# Changing a minibinder against a phage tail protein

The target is a tail protein, or possibly one domain of it, from unclassified Caudoviricetes.

Target sequence: MSAVLAEELQTVYRELNKMREERDALKAKLDEVQKAQPVGWRYTSRDNPMLMSIFTEAPTQMTMTQFQVDPVYTYPTAMLLPEQVRTWQHVKSGGLYNIVGTFQIESTNRPGFLYRAQKDQTVWGRDQEEFLDGRFQRLENVLTGNFTTGREN

Starting binder: GKEYRLLVILDGGGSIEMEFVENENVTLESALRFLANLIGFVKFGKDVDDPPIRVENVRYEEKKNYIILRFDVITEKGEVKKVTLTLIKLN

Co-folded model of the target and the binder:
Amino acid sequence: MSAVLAEELQTVYRELNKMREERDALKAKLDEVQKAQPVGWRYTSRDNPMLMSIFTEAPTQMTMTQFQVDPVYTYPTAMLLPEQVRTWQHVKSGGLYNIVGTFQIESTNRPGFLYRAQKDQTVWGRDQEEFLDGRFQRLENVLTGNFTTGREN
Amino acid sequence: GKEYRLLVILDGGGSIEMEFVENENVTLESALRFLANLIGFVKFGKDVDDPPIRVENVRYEEKKNYIILRFDVITEKGEVKKVTLTLIKLN
Repeated sequence: MSAVLAEELQTVYRELNKMREERDALKAKLDEVQKAQPVGWRYTSRDNPMLMSIFTEAPTQMTMTQFQVDPVYTYPTAMLLPEQVRTWQHVKSGGLYNIVGTFQIESTNRPGFLYRAQKDQTVWGRDQEEFLDGRFQRLENVLTGNFTTGREN
Repeated sequence: GKEYRLLVILDGGGSIEMEFVENENVTLESALRFLANLIGFVKFGKDVDDPPIRVENVRYEEKKNYIILRFDVITEKGEVKKVTLTLIKLN
């Protein structure tokens, strides 16, 4: 009788200690999350919650009235760095470039990409449709070797 | 349905990424209307404190490696700003 009670009490104490440890671990994770800075922000349509996108910049008060906005931390949501878009390779020369901005081409009123050569940091400008016409390709697609030959198309 | 992963690069180096698979509830058109509203508000709503802007006349042309997105932003004063953007296809 008393030996059985002692075993039951030990089991209860082990479970209580396990629950306390789990609670303390969750609280520590919550404190860490509260101190972390978001890496981006998820904007969700209020009319259709299946429509959402991730933007690298924090919302304003006005943006929060128009969209549901949630912070995104270091977890697996894909993010592009604000000033470092994925690296592009000029197909013919092999040169590496980073898109660093956009602009308006005065003569045509068409949008352009501003991009910087990694080799010498020179900055170039080109019409966005010309940039994307196949003369440049993303480096990650080149490194994976499968973006144009895969069966996903 | 068809899968899209779209990237928009904005002035100042910020970017917007959107992924979806077309189905009965999410279409390319509905996704692009959502993006036009988001971009219109972000780019033009900051200059207008209280009155709502409106995004209208959303249209697009899909190409192999990119999508041309066009829309009008109507300001509080009734001015119409025509916007053209190129969305990069990541897939």

Every structure here comes from a model, and every effect on binding is predicted from those structures rather than measured.

## 1. Phe41 to His, Tyr66 to Arg

Changing the binder's Phe41 to His and Tyr66 to Arg gives a much poorer predicted binder than the start. Originally, helix residue Phe41 rests against target Met62 and Gln66, while Tyr66 in strand 5 hydrogen-bonds to target Glu129 and touches Leu132. The mutant cannot be placed reliably on the target, so lost aromatic packing is only a plausible cause.

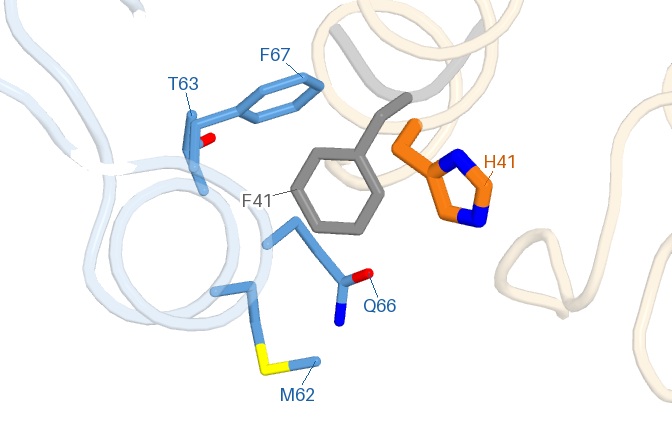
Binder Phe41 to His, overlaid on the earlier pose, with the old side chain gray, the new one orange, and target Met62, Thr63, Gln66 and Phe67 blue. These views use one predicted model apiece and draw its polar contacts as dashes; a bond that most other predictions lack is treated as absent in the text.

## 2. Met18 to Tyr, Asn25 to Ile

Together, Met18 to Tyr and Asn25 to Ile are predicted to be very harmful. In the starting binder, Met18 in strand 2 lies against target Leu51, Met52 and Ser53. Loop residue Asn25 touches target Met50 and hydrogen-bonds through its backbone to Asn48. A rigid ring may fit badly where methionine can bend, but no trustworthy pose is available to check.

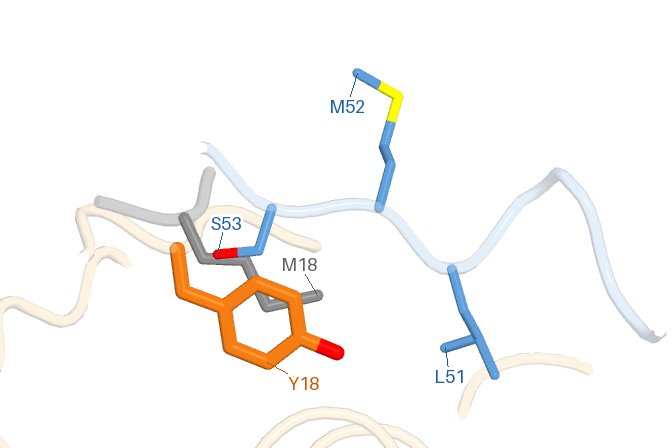
Binder Met18 to Tyr beside target Leu51, Met52 and Ser53.

## 3. Arg5 to His, Asp49 to Glu

The mutant with Arg5 to His and Asp49 to Glu is a better predicted binder and becomes the current lead. Either residue at position 5, in strand 1, only grazes target Ala78, and loop position 49 makes no lasting contact before or after. The contacts do not explain the gain.

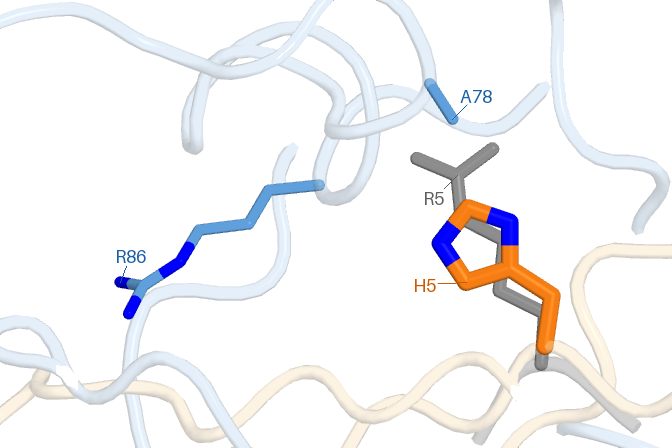
Binder Arg5 to His with target Ala78 and Arg86.

## 4. Val42 to Ser, Arg70 to Thr

Val42 to Ser with Arg70 to Thr is predicted to be harmless, but brings no gain and is not kept. Serine in the helix still meets target Phe55, which binder Leu38 now also reaches. Threonine in strand 5 removes a positive charge near target Arg110. Reduced repulsion might offset a smaller hydrophobic contact, or neither change may matter much.

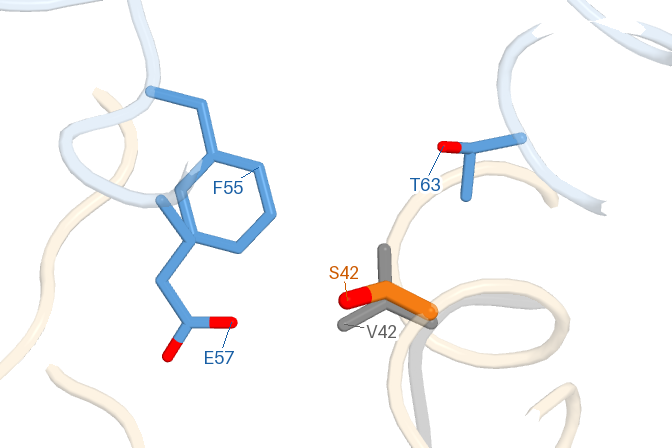
Binder Val42 to Ser near target Phe55, Glu57 and Thr63.

## 5. Asp11 to Pro, Asn37 to His

Predicted binding is about the same with Asp11 to Pro and Asn37 to His, so the current lead stays. Proline gives up the binder loop's hydrogen bonds to target Thr102. In the helix, His37 gains a hydrogen bond to target Gln66 and firmer contact with Phe67, which may compensate.

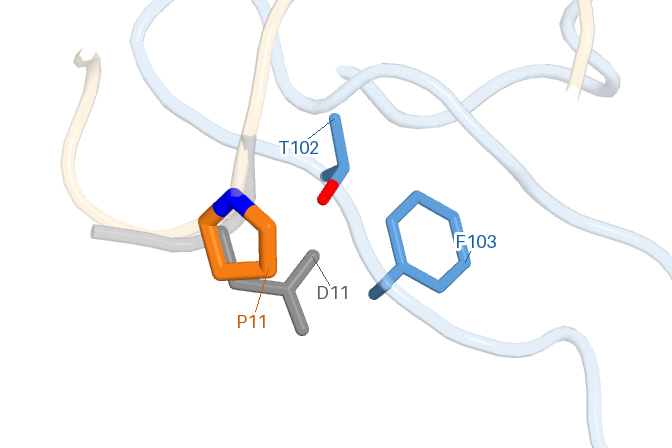
Binder Asp11 to Pro beside target Thr102 and Phe103.

## 6. Leu7 to Arg

On its own, Leu7 to Arg makes a much poorer predicted binder. Leucine in strand 1 sits against target Val85. Arginine instead forms a salt bridge with target Glu83, but also presses against positively charged Arg86. Repulsion and lost hydrophobic contact probably outweigh the bridge, and binder Gly13 and Glu17 lose hydrogen bonds too.

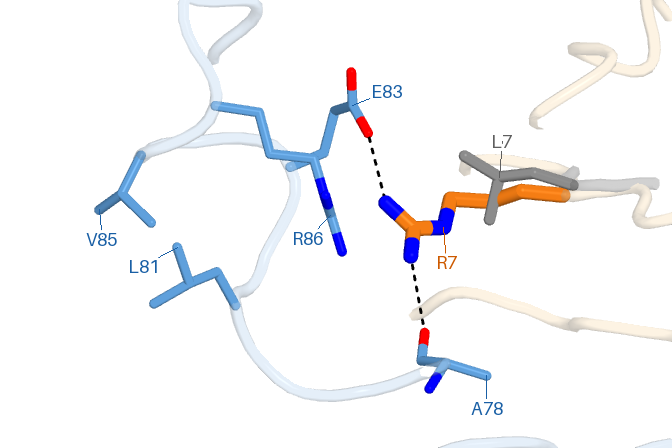
Binder Leu7 to Arg among target Glu83, Val85 and Arg86.

## 7. His5 to Met, Met18 to Leu

Combining His5 to Met with Met18 to Leu is predicted to do considerable harm. Leu18 loses target Leu51 and only brushes Met52 and Ser53. The binder shifts, leaving Met5 in faint contact with target Leu143, Gly145 and Phe147. Branched leucine may fit less well than methionine, although either change could be responsible.

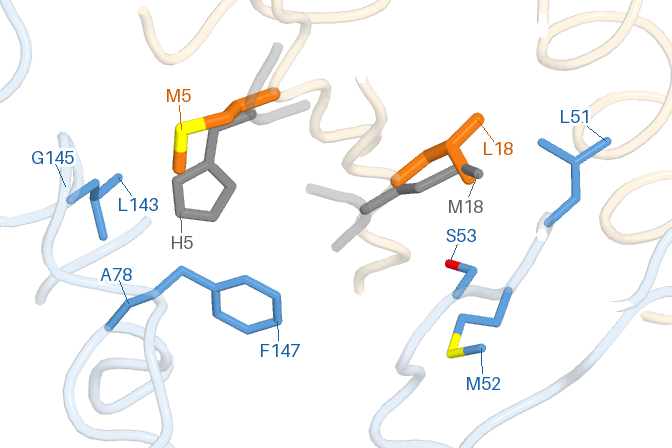
Binder Met18 to Leu and His5 to Met, with target residues including Met52, Ser53, Ala78 and Leu143.

## 8. Ser15 to Val, Leu87 to Val

Ser15 to Val and Leu87 to Val are predicted to be helpful together, and both join the current lead. Val15 keeps strand 2's backbone hydrogen bonds to target Thr56 and adds packing against Val85 and Arg86. Position 87 in strand 6 has no consistent target contact, though neighboring Thr86 now reaches target Leu132. The added packing at position 15 is a likely explanation, but this mutant does not isolate it.

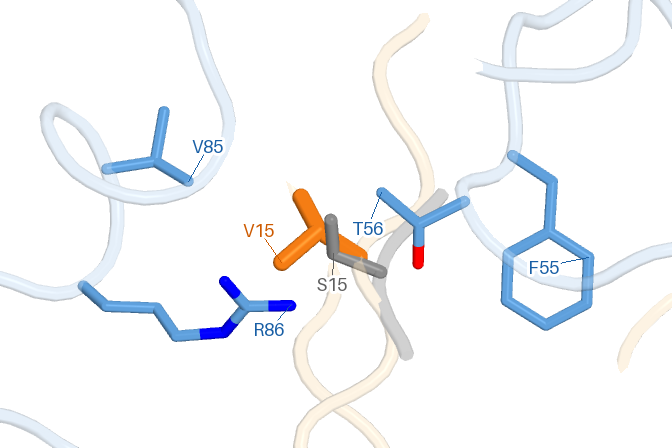
Binder Ser15 to Val with target Phe55, Thr56, Val85 and Arg86.

## 9. Val15 to Arg, Ile88 to Phe

Changing Val15 to Arg and Ile88 to Phe yields a poorer predicted binder. Arg15 retains the backbone bonds and adds a hydrogen bond to target Leu80, but abandons Val85 and Arg86. In strand 6, Phe88 keeps target Trp88 and Leu132 and adds Phe113, while binder Thr86 loses its backbone bond to target Gln128. The new contacts apparently fail to repay the losses.

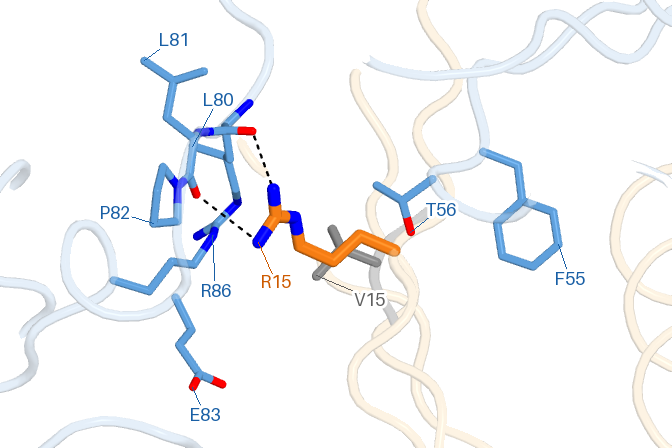
Binder Val15 to Arg with target residues including Thr56, Leu80 and Arg86.

## 10. His5 to Tyr, Gly13 to Asp

With His5 to Tyr and Gly13 to Asp, the mutant is a far poorer predicted binder. The backbone of Gly13, in strand 2, hydrogen-bonds to target Arg86 and Val100. These bonds vanish as the binder shifts, along with those from binder Asp11 to target Thr102, and Tyr5 finds no stable partner. Position 13 may have no room for a side chain, though tyrosine could also contribute.

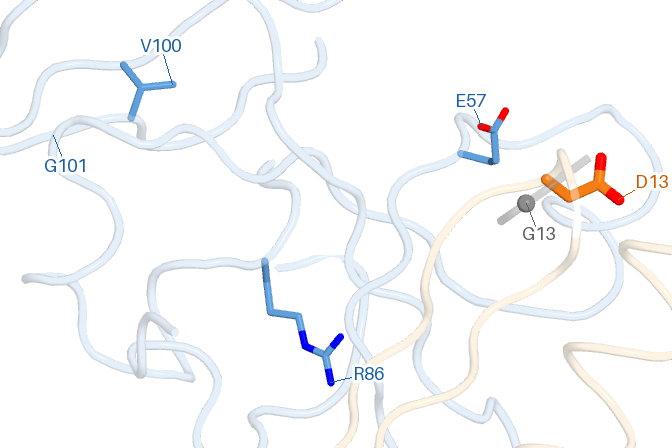
Binder Gly13 to Asp with target Glu57, Arg86, Val100 and Gly101.

## 11. Phe41 to Met

The single change Phe41 to Met is predicted to be harmful. Methionine still meets target Met62 and Gln66, but binder Asp11 loses a hydrogen bond to target Thr102, and binder Ser30 leaves target Leu51. The broad, rigid ring may seat the helix better than a flexible chain does.

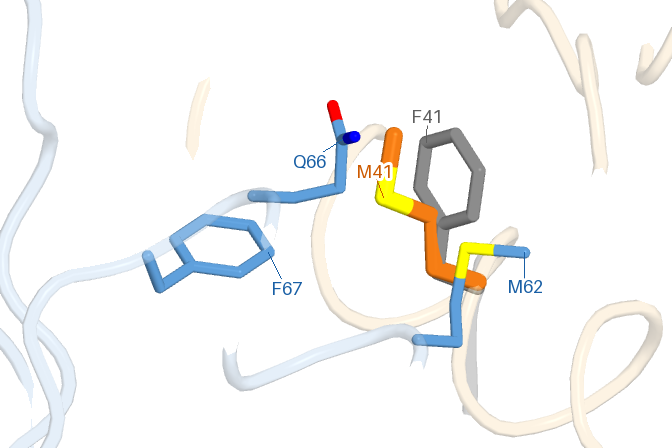
Binder Phe41 to Met beside target Met62, Gln66 and Phe67.

## 12. Phe34 to Leu

Phe34 to Leu produces a much poorer predicted binder. From the helix, the ring nestles among target Tyr43, Thr44, Ser45, Leu51, Met52, Ser53 and Phe67. Leucine keeps only Ser45, Leu51 and Phe67, suggesting that a hydrophobic side chain must also be large enough to fill this pocket.

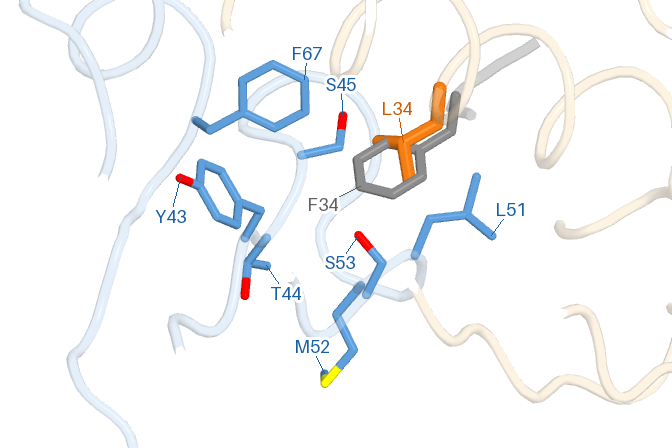
Binder Phe34 to Leu among target residues including Tyr43, Ser45, Leu51 and Phe67.

## 13. Phe34 to Ala

Changing Phe34 to Ala is predicted to be very harmful. A methyl group cannot span the space between target Tyr43, Leu51 and Phe67 as the ring does, and no dependable binding arrangement emerges. Alongside the leucine result, this points to Phe34 as an anchor.

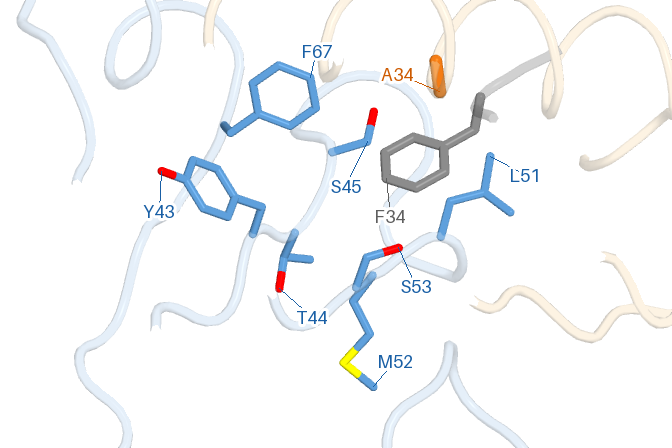
Binder Phe34 to Ala with target residues including Tyr43, Leu51, Met52 and Phe67.

## 14. His5 to Tyr, Pro51 to Asn

Pairing His5 to Tyr with Pro51 to Asn gives a far poorer predicted binder. Tyr5 merely skims target Ala78, while loop residue Asn51 meets target Met62 more closely than proline does. Elsewhere, binder Leu7 and Ser30 lose target Val85 and Leu51, respectively. A bulkier ring or a looser loop could disturb that packing, and the mutant cannot distinguish them.

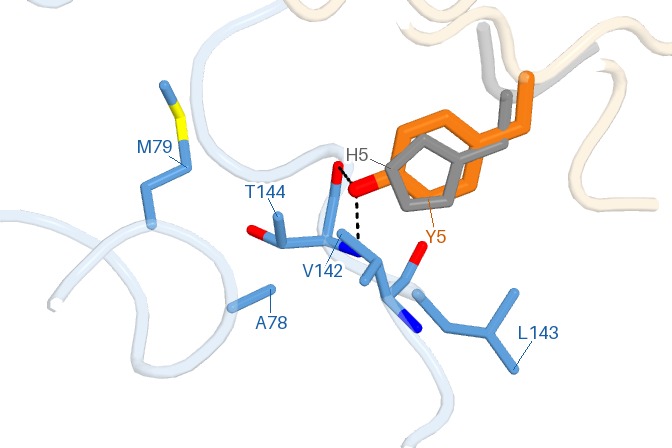
Binder His5 to Tyr with target residues including Ala78, Met79 and Leu143.

## 15. Glu19 to Leu

Glu19 to Leu is predicted to be helpful and enters the current lead. Glutamate in strand 2 hardly reaches target Ala78 and Met79, whereas leucine settles against Ala78. Binder Ile9 also gains contact with target Val85, and binder Leu90 with target Leu80. The nonpolar patch around Ala78 probably suits leucine better than a charged group.

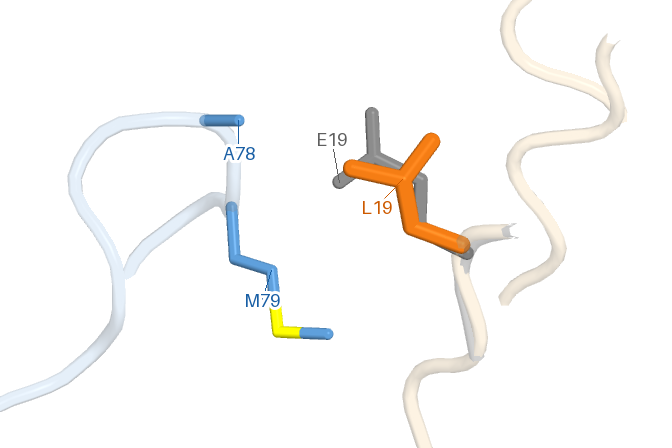
Binder Glu19 to Leu beside target Ala78 and Met79.

## 16. Met18 to Gln, Ile88 to Val

The mutant carrying Met18 to Gln and Ile88 to Val is a much poorer predicted binder. Gln18 hydrogen-bonds to target Ser53 but loses Met52, while the smaller Val88 still touches target Trp88 and Leu132. Binder Asp11 and Gly13 lose their backbone pairing with target Thr102 and Val100. Thinner hydrophobic packing at either changed position may loosen the wider interface.

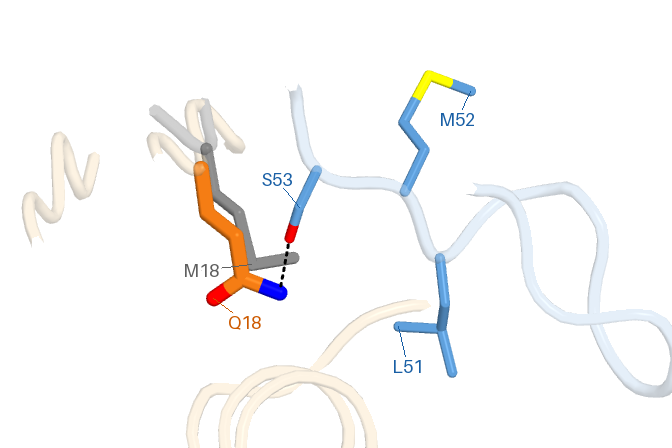
Binder Met18 to Gln beside target Leu51, Met52 and Ser53.

## What this target wants from a binder

The best design is mutant 15, a far better predicted binder than the start, with a confidently modelled interface. It carries Arg5 to His, Ser15 to Val, Glu19 to Leu, Asp49 to Glu and Leu87 to Val.

Final binder: GKEYHLLVILDGGGVIEMLFVENENVTLESALRFLANLIGFVKFGKDVEDPPIRVENVRYEEKKNYIILRFDVITEKGEVKKVTLTVIKLN

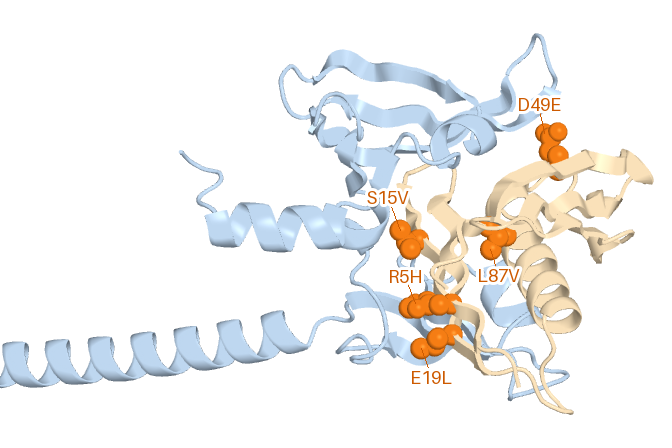
The final complex, with the target pale blue, the binder pale orange and side chains that differ from the start as orange spheres.

The predictions favor aromatic rings on the binder's helix: Phe34 among target Tyr43, Leu51 and Phe67, and Phe41 against target Met62 and Gln66. On the strands they favor nonpolar side chains, with Leu7 at target Val85 and Leu19 at target Ala78. Paired changes give less certain support to binder Val15, Met18, Tyr66 and Ile88, and to Gly13, whose backbone pairs with the target as those of binder Val15 and Glu17 do.

The predictions argue against shrinking binder Phe34, replacing the ring of Phe41, or putting arginine near target Arg86. Even mild-looking replacements of binder Met18 deserve caution. A new hydrogen bond or salt bridge is not enough to improve predicted binding here when it costs existing hydrophobic packing.